The target is the bacterial flagellar protein FliJ.

Target sequence: MLKSYLGLQQDALEAMGKERQRLREVAMKEEHRALRLQEVIETMHPGSSSFHPLLWQNKQQMQGQLRHLLTHQLQQCALASQDLAHHEGQLVRQFGRVKGLELLLDKRALAARQRQESGEQRQLDELAALGHRARQGT

Starting minibinder sequence: SKEEVEIMIRVAEKLLKRLETAPVSPETKEVVSLILEFVLDILHSPNVPPELRKALARILFTIIKSFGFEGVLESLGIDEEEFEKMGQ

Computed backbone of the complex, before any changes:
């Protein structure tokens, strides 16, 4: 019963690890996208290198549109980071649960082995004593 | 809508192609390519929110008007005024 419950908790832990990796990949993608967008916007900043003349008339409109997009992208970064952090909190708790169960089972197995070894030694002593009596009574 | 997102993907892809032959500096080509690649990356995401879709449509329209790429819309059979309304 305890061993099969541990198995279920280990399976849950493994699944949570796979989901953590997926959430981490999402968070990394969103962050990379935001950084690349920031670089584009900085290229268009008034203090940077000349921008193409055909975009000059629409430069401020484009910068506004890209800043709006960046705002959305930063929101996606925050959501992905929150999802990952929440899941990592759950993962730490599950890891602790699994570890606690493993230690309990190890203690139970050790105690059972020590009882068996003590019983086996007494049994060997009894068999030696019986074998000694049998040879005398031959 | 999903139909509007697909139209925008086709427009962005045609704009990237049109940009390859445009008489613009390598720096301008790089910046505009990055913007178009961003637009495509977001459009291929599931469940593009309407406000984001509109912002992307406005970006595409601004590029079209800035470079005189109205031919891209014509080649796709898309009315310029109807495309502009996608960003409103």
């Amino acid at each position: 019963m305890l061993k099969s419950y541990l198995g279920l908790q280990q399976d849950a832990l493994e699944a949570m690890g796979k989901e953590r990796q997926r959430l981490r990949e999402v968070a990394m993608k969103e962050e990379h996208r935001a950084l690349r967008l920031q670089e584009v916007i900085e290229t268009m900043h008034p203090g940077s290198s000349s921008f193409h003349p055909l975009l000059w008339q629409n430069k401020q409109q484009m910068q506004g549109q890209l800043r709006h997009l960046l705002t959305h992208q930063l929101q996606q970064c925050a959501l992905a980071s929150q999802d990952l952090a929440h899941h990592e909190g759950q993962l730490v708790r599950q890891f602790g649960r699994v570890k606690g169960l493993e230690l309990l089972l190890d203690k139970r197995a050790l105690a059972a082995r020590q009882r068996q070894e003590s019983g086996e030694q007494r049994q060997l002593d009894e068999l030696a004593a019986l074998g000694h009596r049998a040879r005398q009574g031959t | 809508s999903k139909e509007e997102v697909e139209i925008m993907i086709r427009v962005a892809e045609k704009l990237l192609k049109r940009l390859e032959t445009a008489p613009v500096s390598p720096e301008t080509k790089e910046v505009v390519s990055l913007i178009l690649e961003f637009v495509l990356d977001i459009l291929h995401s599931p469940n593009v929110p309407p406000e984001l879709r509109k912002a992307l449509a406005r970006i595409l329209f601004t590029i079209i008007k800035s470079f005189g790429f109205e031919g891209v819309l014509e080649s796709l059979g898309i009315d310029e005024e109807e495309f502009e309304k996608m960003g409103q």

Every structure and binding effect here is a computational prediction, not an experimental measurement.

## Variant 1: position 38

Problem: The binder's F38 rests against target R33 and L37. Does F to E at position 38 send predicted binding up, down, or leave it flat?

Solution: Flat. E38 still touches target R33 and forms a salt bridge with R36, which may offset the lost packing on L37. The starting design remains the parent sequence.

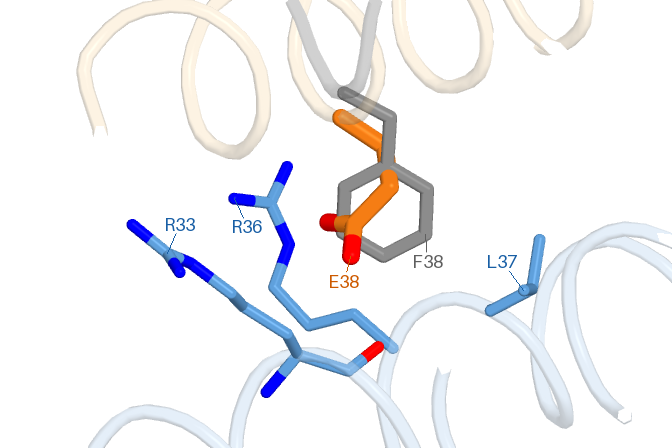
F to E at position 38, with the old side chain in gray, the new one in orange, and target R33, R36 and L37 in blue. In every panel, a dashed line is a polar contact in that particular model; the text goes by what most predictions agree on, which may be fewer bonds.

## Variant 2: position 34

Problem: Binder L34, in helix 2, lies against target V40. Would L to K at position 34 tighten or loosen the modelled grip?

Solution: Tighten it, and K34 joins the parent sequence. The lysine only grazes V40, so its own contacts don't explain the gain. New contacts elsewhere may contribute: binder E27 meets target F51, and binder V32 and F67 meet target W56.

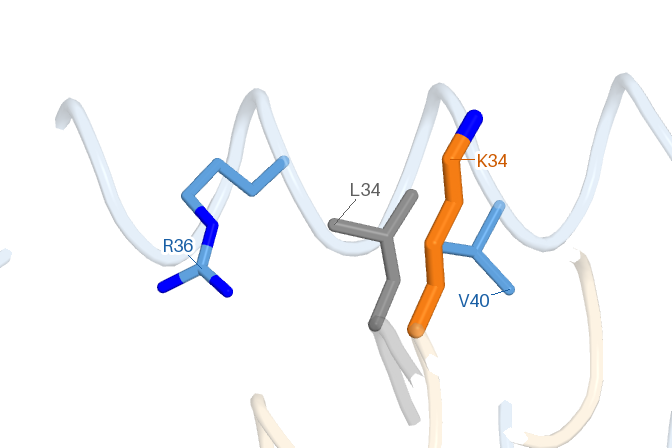
L to K at position 34, with target R36 and V40.

## Variant 3: position 56

Problem: Binder L56, in helix 3, sits against target L69. Would L to S at position 56 make predicted binding worse or better?

Solution: Much worse. S56 makes no lasting contact with the target. Binder I42 and A55 pick up L69, but apparently cannot make up for the missing hydrophobic side chain.

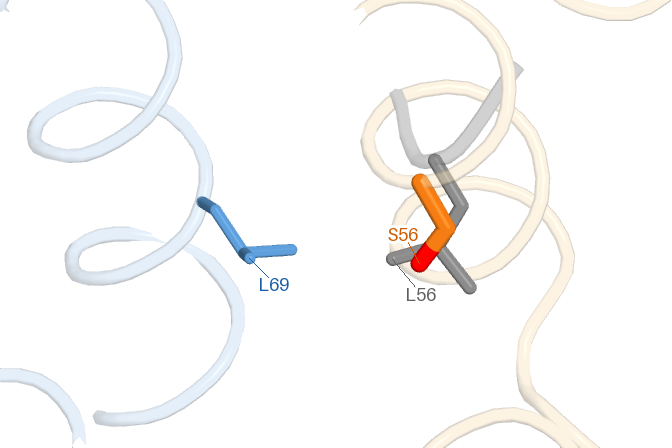
L to S at position 56, with target L69.

## Variant 4: position 31

Problem: Binder V31 touches target M44. Would V to L at position 31 hurt how the binder sticks?

Solution: No, no real effect is predicted. L31 keeps the M44 contact while several others shuffle, suggesting room for either hydrophobic residue. The parent sequence keeps valine.

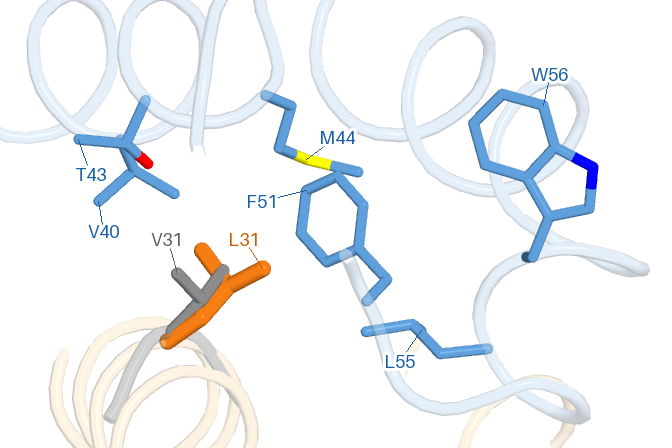
V to L at position 31, with target residues including T43, M44 and W56.

## Variant 5: position 45

Problem: S45, in a binder loop, hydrogen bonds to target R33. Compared with the parent sequence, does S to Y at position 45 improve binding?

Solution: No, predicted binding declines sharply. The variant cannot be placed reliably on the target, so the cause is uncertain. A bulky ring may not fit where the small serine sits.

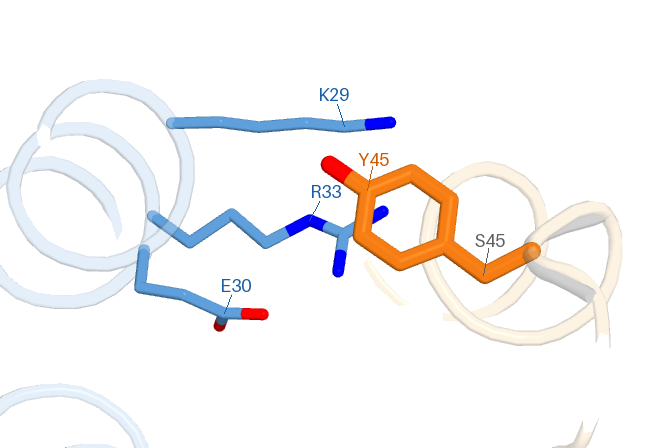
S to Y at position 45, laid onto the parent's pose, with target K29, E30 and R33.

## Variant 6: position 35

Problem: Binder I35 nestles among target V40, M62 and L66. How does I to L at position 35 alter the interaction?

Solution: The predicted interaction is greatly diminished, and no convincing bound arrangement emerges. The two residues share their size and hydrophobicity but branch at different carbons, so this spot probably selects for shape.

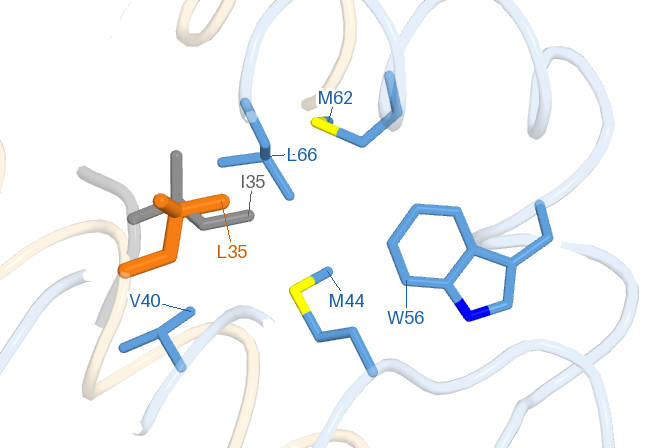
I to L at position 35, with target residues including V40, M62 and L66.

## Variant 7: position 55

Problem: Binder A55 only just reaches target H68 and L69. With A to L at position 55, is predicted binding up, down, or flat?

Solution: Up. The leucine settles against target Q65, H68 and L69, likely filling space that alanine leaves empty. It joins K34 in the parent sequence.

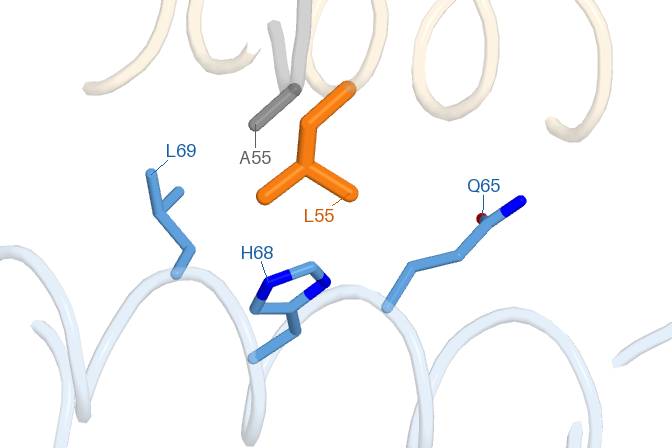
A to L at position 55, with target Q65, H68 and L69.

## Variant 8: position 66

Problem: Binder S66 brushes target loop residues W56, Q57 and N58. Would S to Y at position 66 tighten or loosen the modelled grip?

Solution: Loosen it. Y66 lies against the target's L55 and N58 and hydrogen bonds to the backbone of that L55. These added contacts don't explain the loss, though accommodating a large ring beside the loop may carry a cost.

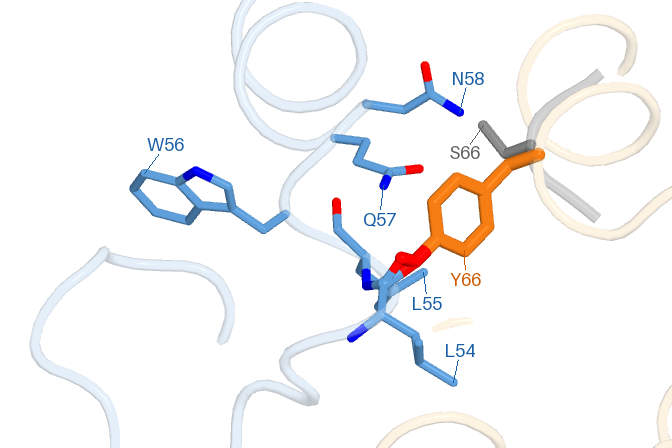
S to Y at position 66, with target L54 through N58.

## Variant 9: position 32

Problem: Binder V32 leans on target W56. Would V to I at position 32 make predicted binding worse or better?

Solution: Neither. I32 has no consistent target contact, which suggests that this particular touch on W56 is dispensable. Valine stays.

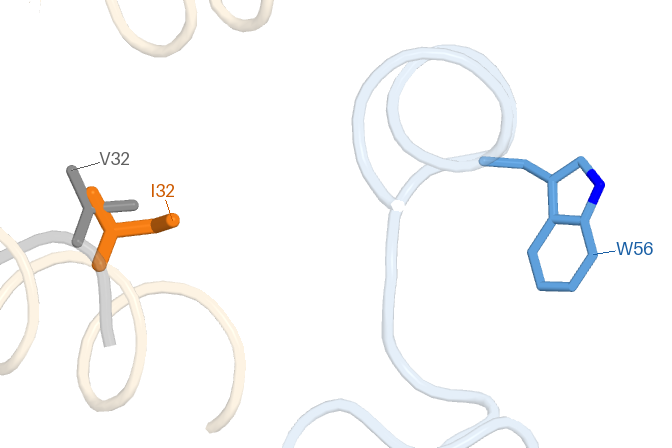
V to I at position 32, with target W56.

## Variant 10: position 59

Problem: Binder I59 presses against target M62 and Q65. Would I to S at position 59 hurt how the binder sticks?

Solution: Yes, it's predicted to hurt badly. S59 merely skims target M62, Q65 and L69, and binder I42 loses its contact with L69. Serine is probably too small and polar to cover this largely hydrophobic patch.

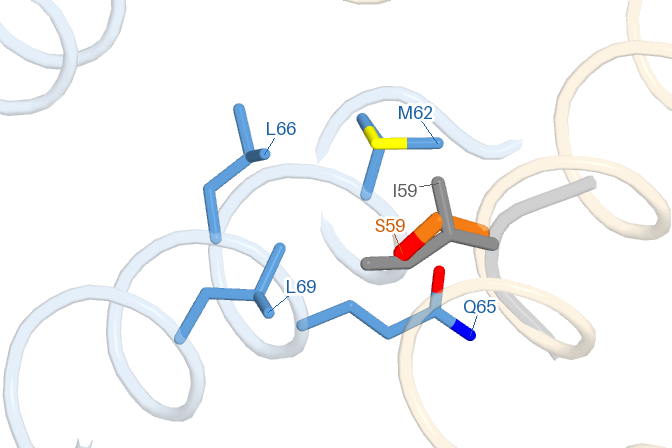
I to S at position 59, with target M62, Q65, L66 and L69.

## Variant 11: position 52

Problem: Binder L52 contacts target H72. Does L to K at position 52 improve binding over the parent sequence?

Solution: No, predicted binding is on a par. K52 touches target L69 instead, its long carbon chain perhaps standing in for leucine. The replacement is not carried forward.

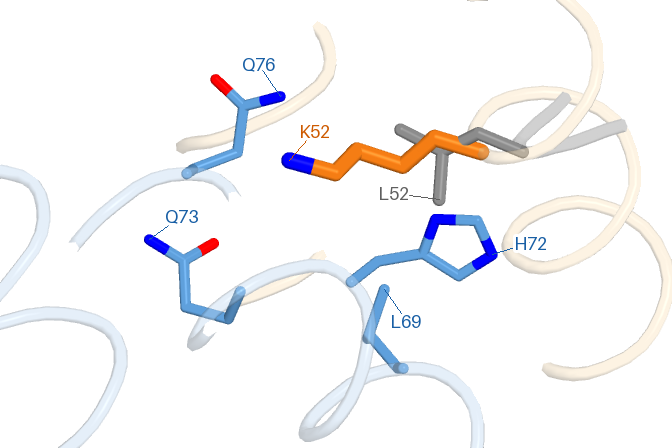
L to K at position 52, with target L69, H72, Q73 and Q76.

## Variant 12: position 55

Problem: The binder's L55 covers target Q65, H68 and L69. How does L to Y at position 55 alter the interaction?

Solution: The computed interaction is severely diminished. There is no trustworthy model of the complex to inspect, but a rigid aromatic ring may be too much for a space that suits leucine.

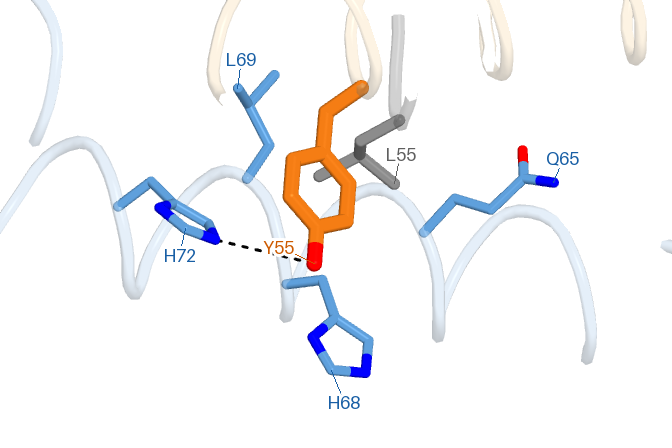
L to Y at position 55, with target Q65, H68, L69 and H72.

## Variant 13: position 55

Problem: Binder L55 again starts against target Q65, H68 and L69. With L to K at position 55, is predicted binding up, down, or flat?

Solution: Down, by a lot. K55 touches and hydrogen bonds to target H68 but gives up Q65 and L69. The polar bond seems a poor trade for leucine's broader packing.

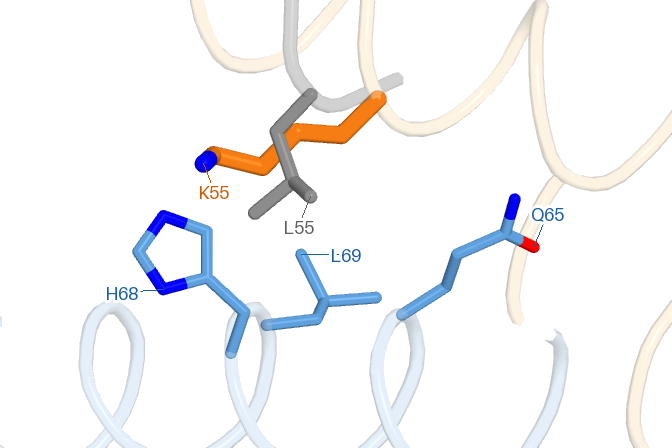
L to K at position 55, with target Q65, H68 and L69.

## Variant 14: position 38

Problem: In the parent sequence, which now carries K34 and L55, F38 touches target R33, L37 and L69. Would F to E at position 38 tighten or loosen the modelled grip here?

Solution: Loosen it considerably. E38 touches only target R36, with no salt bridge, and binder D41 and S45 lose their hydrogen bonds to target R33. The same replacement is neutral in variant 1, perhaps because a salt bridge compensates there. A replacement's effect can depend on the surrounding sequence.

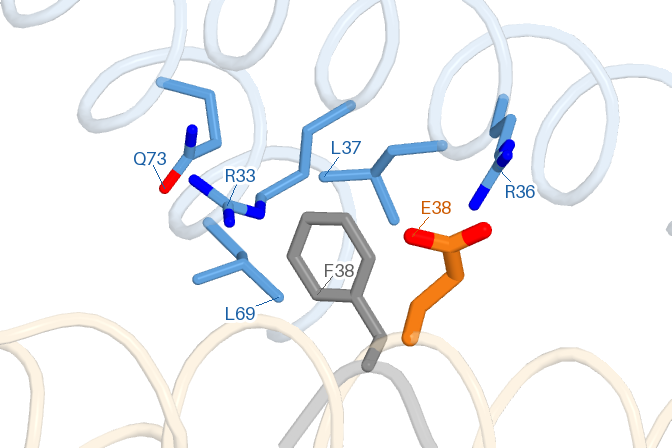
F to E at position 38, with target residues including R33, R36, L37 and L69.

## Variant 15: position 38

Problem: Binder F38 still rests on target R33, L37 and L69. Would F to W at position 38 make predicted binding worse or better?

Solution: Far worse. W38 keeps those partners, adds target R36 and Q73, and hydrogen bonds to the R33 backbone. However, binder I42 comes off target L69, and binder L52 off target H72. The larger ring may win its contacts by disturbing the surrounding fit.

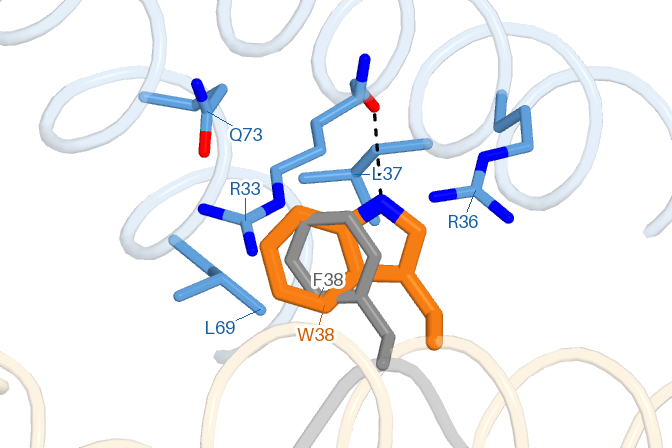
F to W at position 38, with target R33, R36, L37, L69 and Q73.

## Variant 16: position 27

Problem: Binder E27 lies against target H52. Would E to S at position 27 hurt how the binder sticks?

Solution: No, little effect is expected. S27 makes only glancing contact with target S50, so the H52 contact probably contributes little. The parent sequence keeps E27.

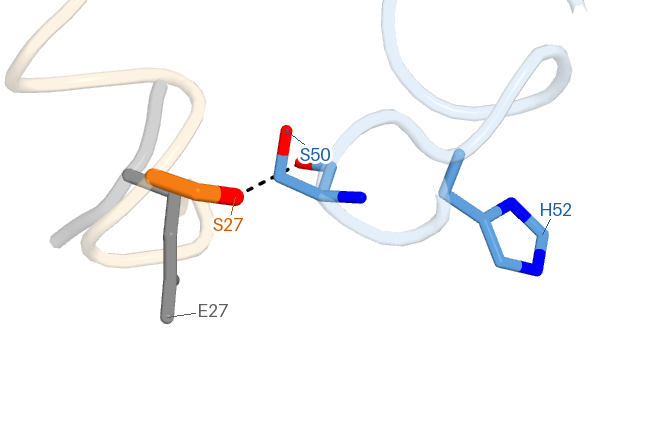
E to S at position 27, with target S50 and H52.

## Variant 17: position 38

Problem: The ring of binder F38 meets target R33, L37 and L69. Compared with the parent sequence, does F to I at position 38 improve binding?

Solution: Yes, predicted binding improves, and I38 is carried forward. It fits against target R36 and L37, while binder I42 gains target R33 and binder I59 gains target L69. Binder D41 and S45 lose their hydrogen bonds to R33, as in variant 14. Isoleucine may succeed by keeping the L37 contact that glutamate loses while avoiding tryptophan's bulk.

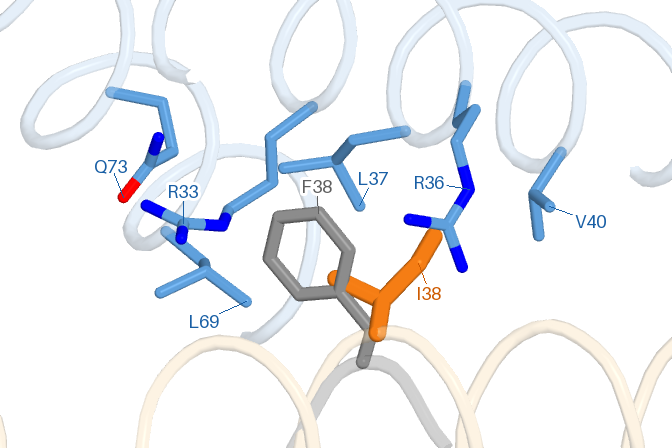
F to I at position 38, with target residues including R33, R36, L37 and L69.

## Variant 18: position 37

Problem: Binder E37 has no stable contact with the target. How does E to G at position 37 alter the interaction?

Solution: It leaves the predicted interaction about the same. G37 hardly reaches target R36, and the position appears to matter little to the interface. Glutamate stays.

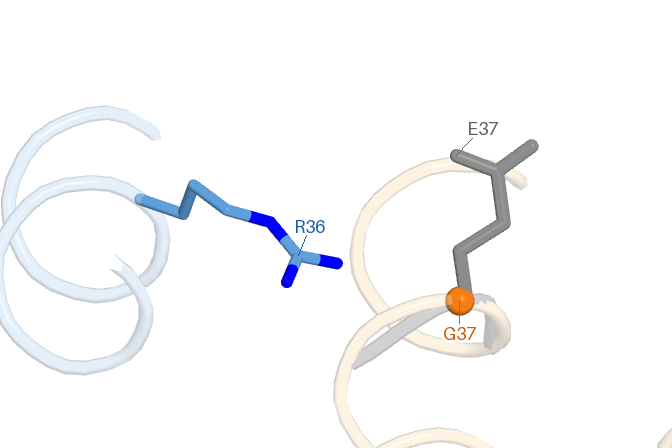
E to G at position 37, with target R36.

## Variant 19: position 42

Problem: Binder I42 sits against target R33 and L69. With I to M at position 42, is predicted binding up, down, or flat?

Solution: Flat. M42 reaches the same partners, presumably offering a similar hydrophobic surface. The parent sequence keeps isoleucine.

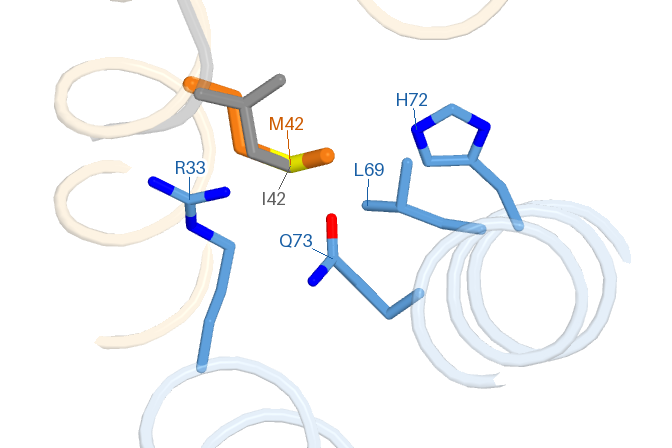
I to M at position 42, with target R33, L69, H72 and Q73.

## What FliJ wants from a binder

The best design combines L to K at position 34, A to L at position 55 and F to I at position 38, and is predicted to bind far better than the start.

Final sequence: SKEEVEIMIRVAEKLLKRLETAPVSPETKEVVSKILEIVLDILHSPNVPPELRKLLARILFTIIKSFGFEGVLESLGIDEEEFEKMGQ

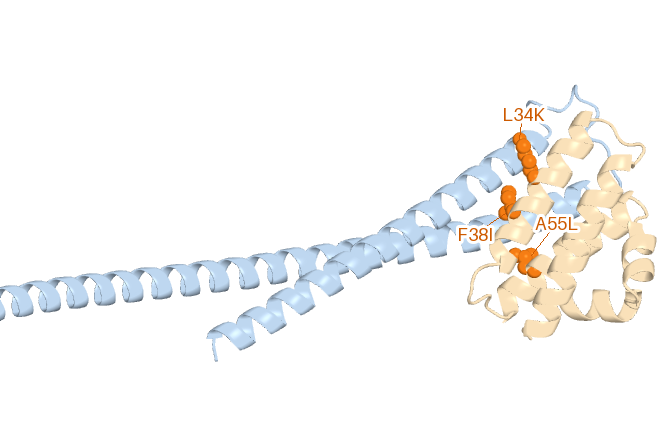
The final complex, with the target in pale blue, the binder in pale orange, and side chains that differ from the start as orange spheres.

The predictions favor medium-sized aliphatic side chains where binder helices 2 and 3 meet the target's helices. In helix 2, I35 fits target V40, M62 and L66, while I38 meets target R36 and L37. In helix 3, L55, L56 and I59 together cover target M62, Q65, H68 and L69.

Around this core, the final model has salt bridges from binder D41 to target R33 and R36, a hydrogen bond from binder T62 to target Q65, and binder T28 and F67 against target W56, though no variant tests these directly. Lysine is favored over leucine at binder position 34, and serine over tyrosine at 45 and 66. Positions 27, 31, 32, 37, 42 and 52 each tolerate the replacement tried.

The predictions argue against shrinking binder L56 or I59 to serine, changing the branching of I35, putting tryptophan at 38 or tyrosine at 55, and introducing lysine at 55 or, in the improved binder, glutamate at 38. In the core, they favor a well-fitting hydrophobic shape over extra bulk or an added hydrogen bond.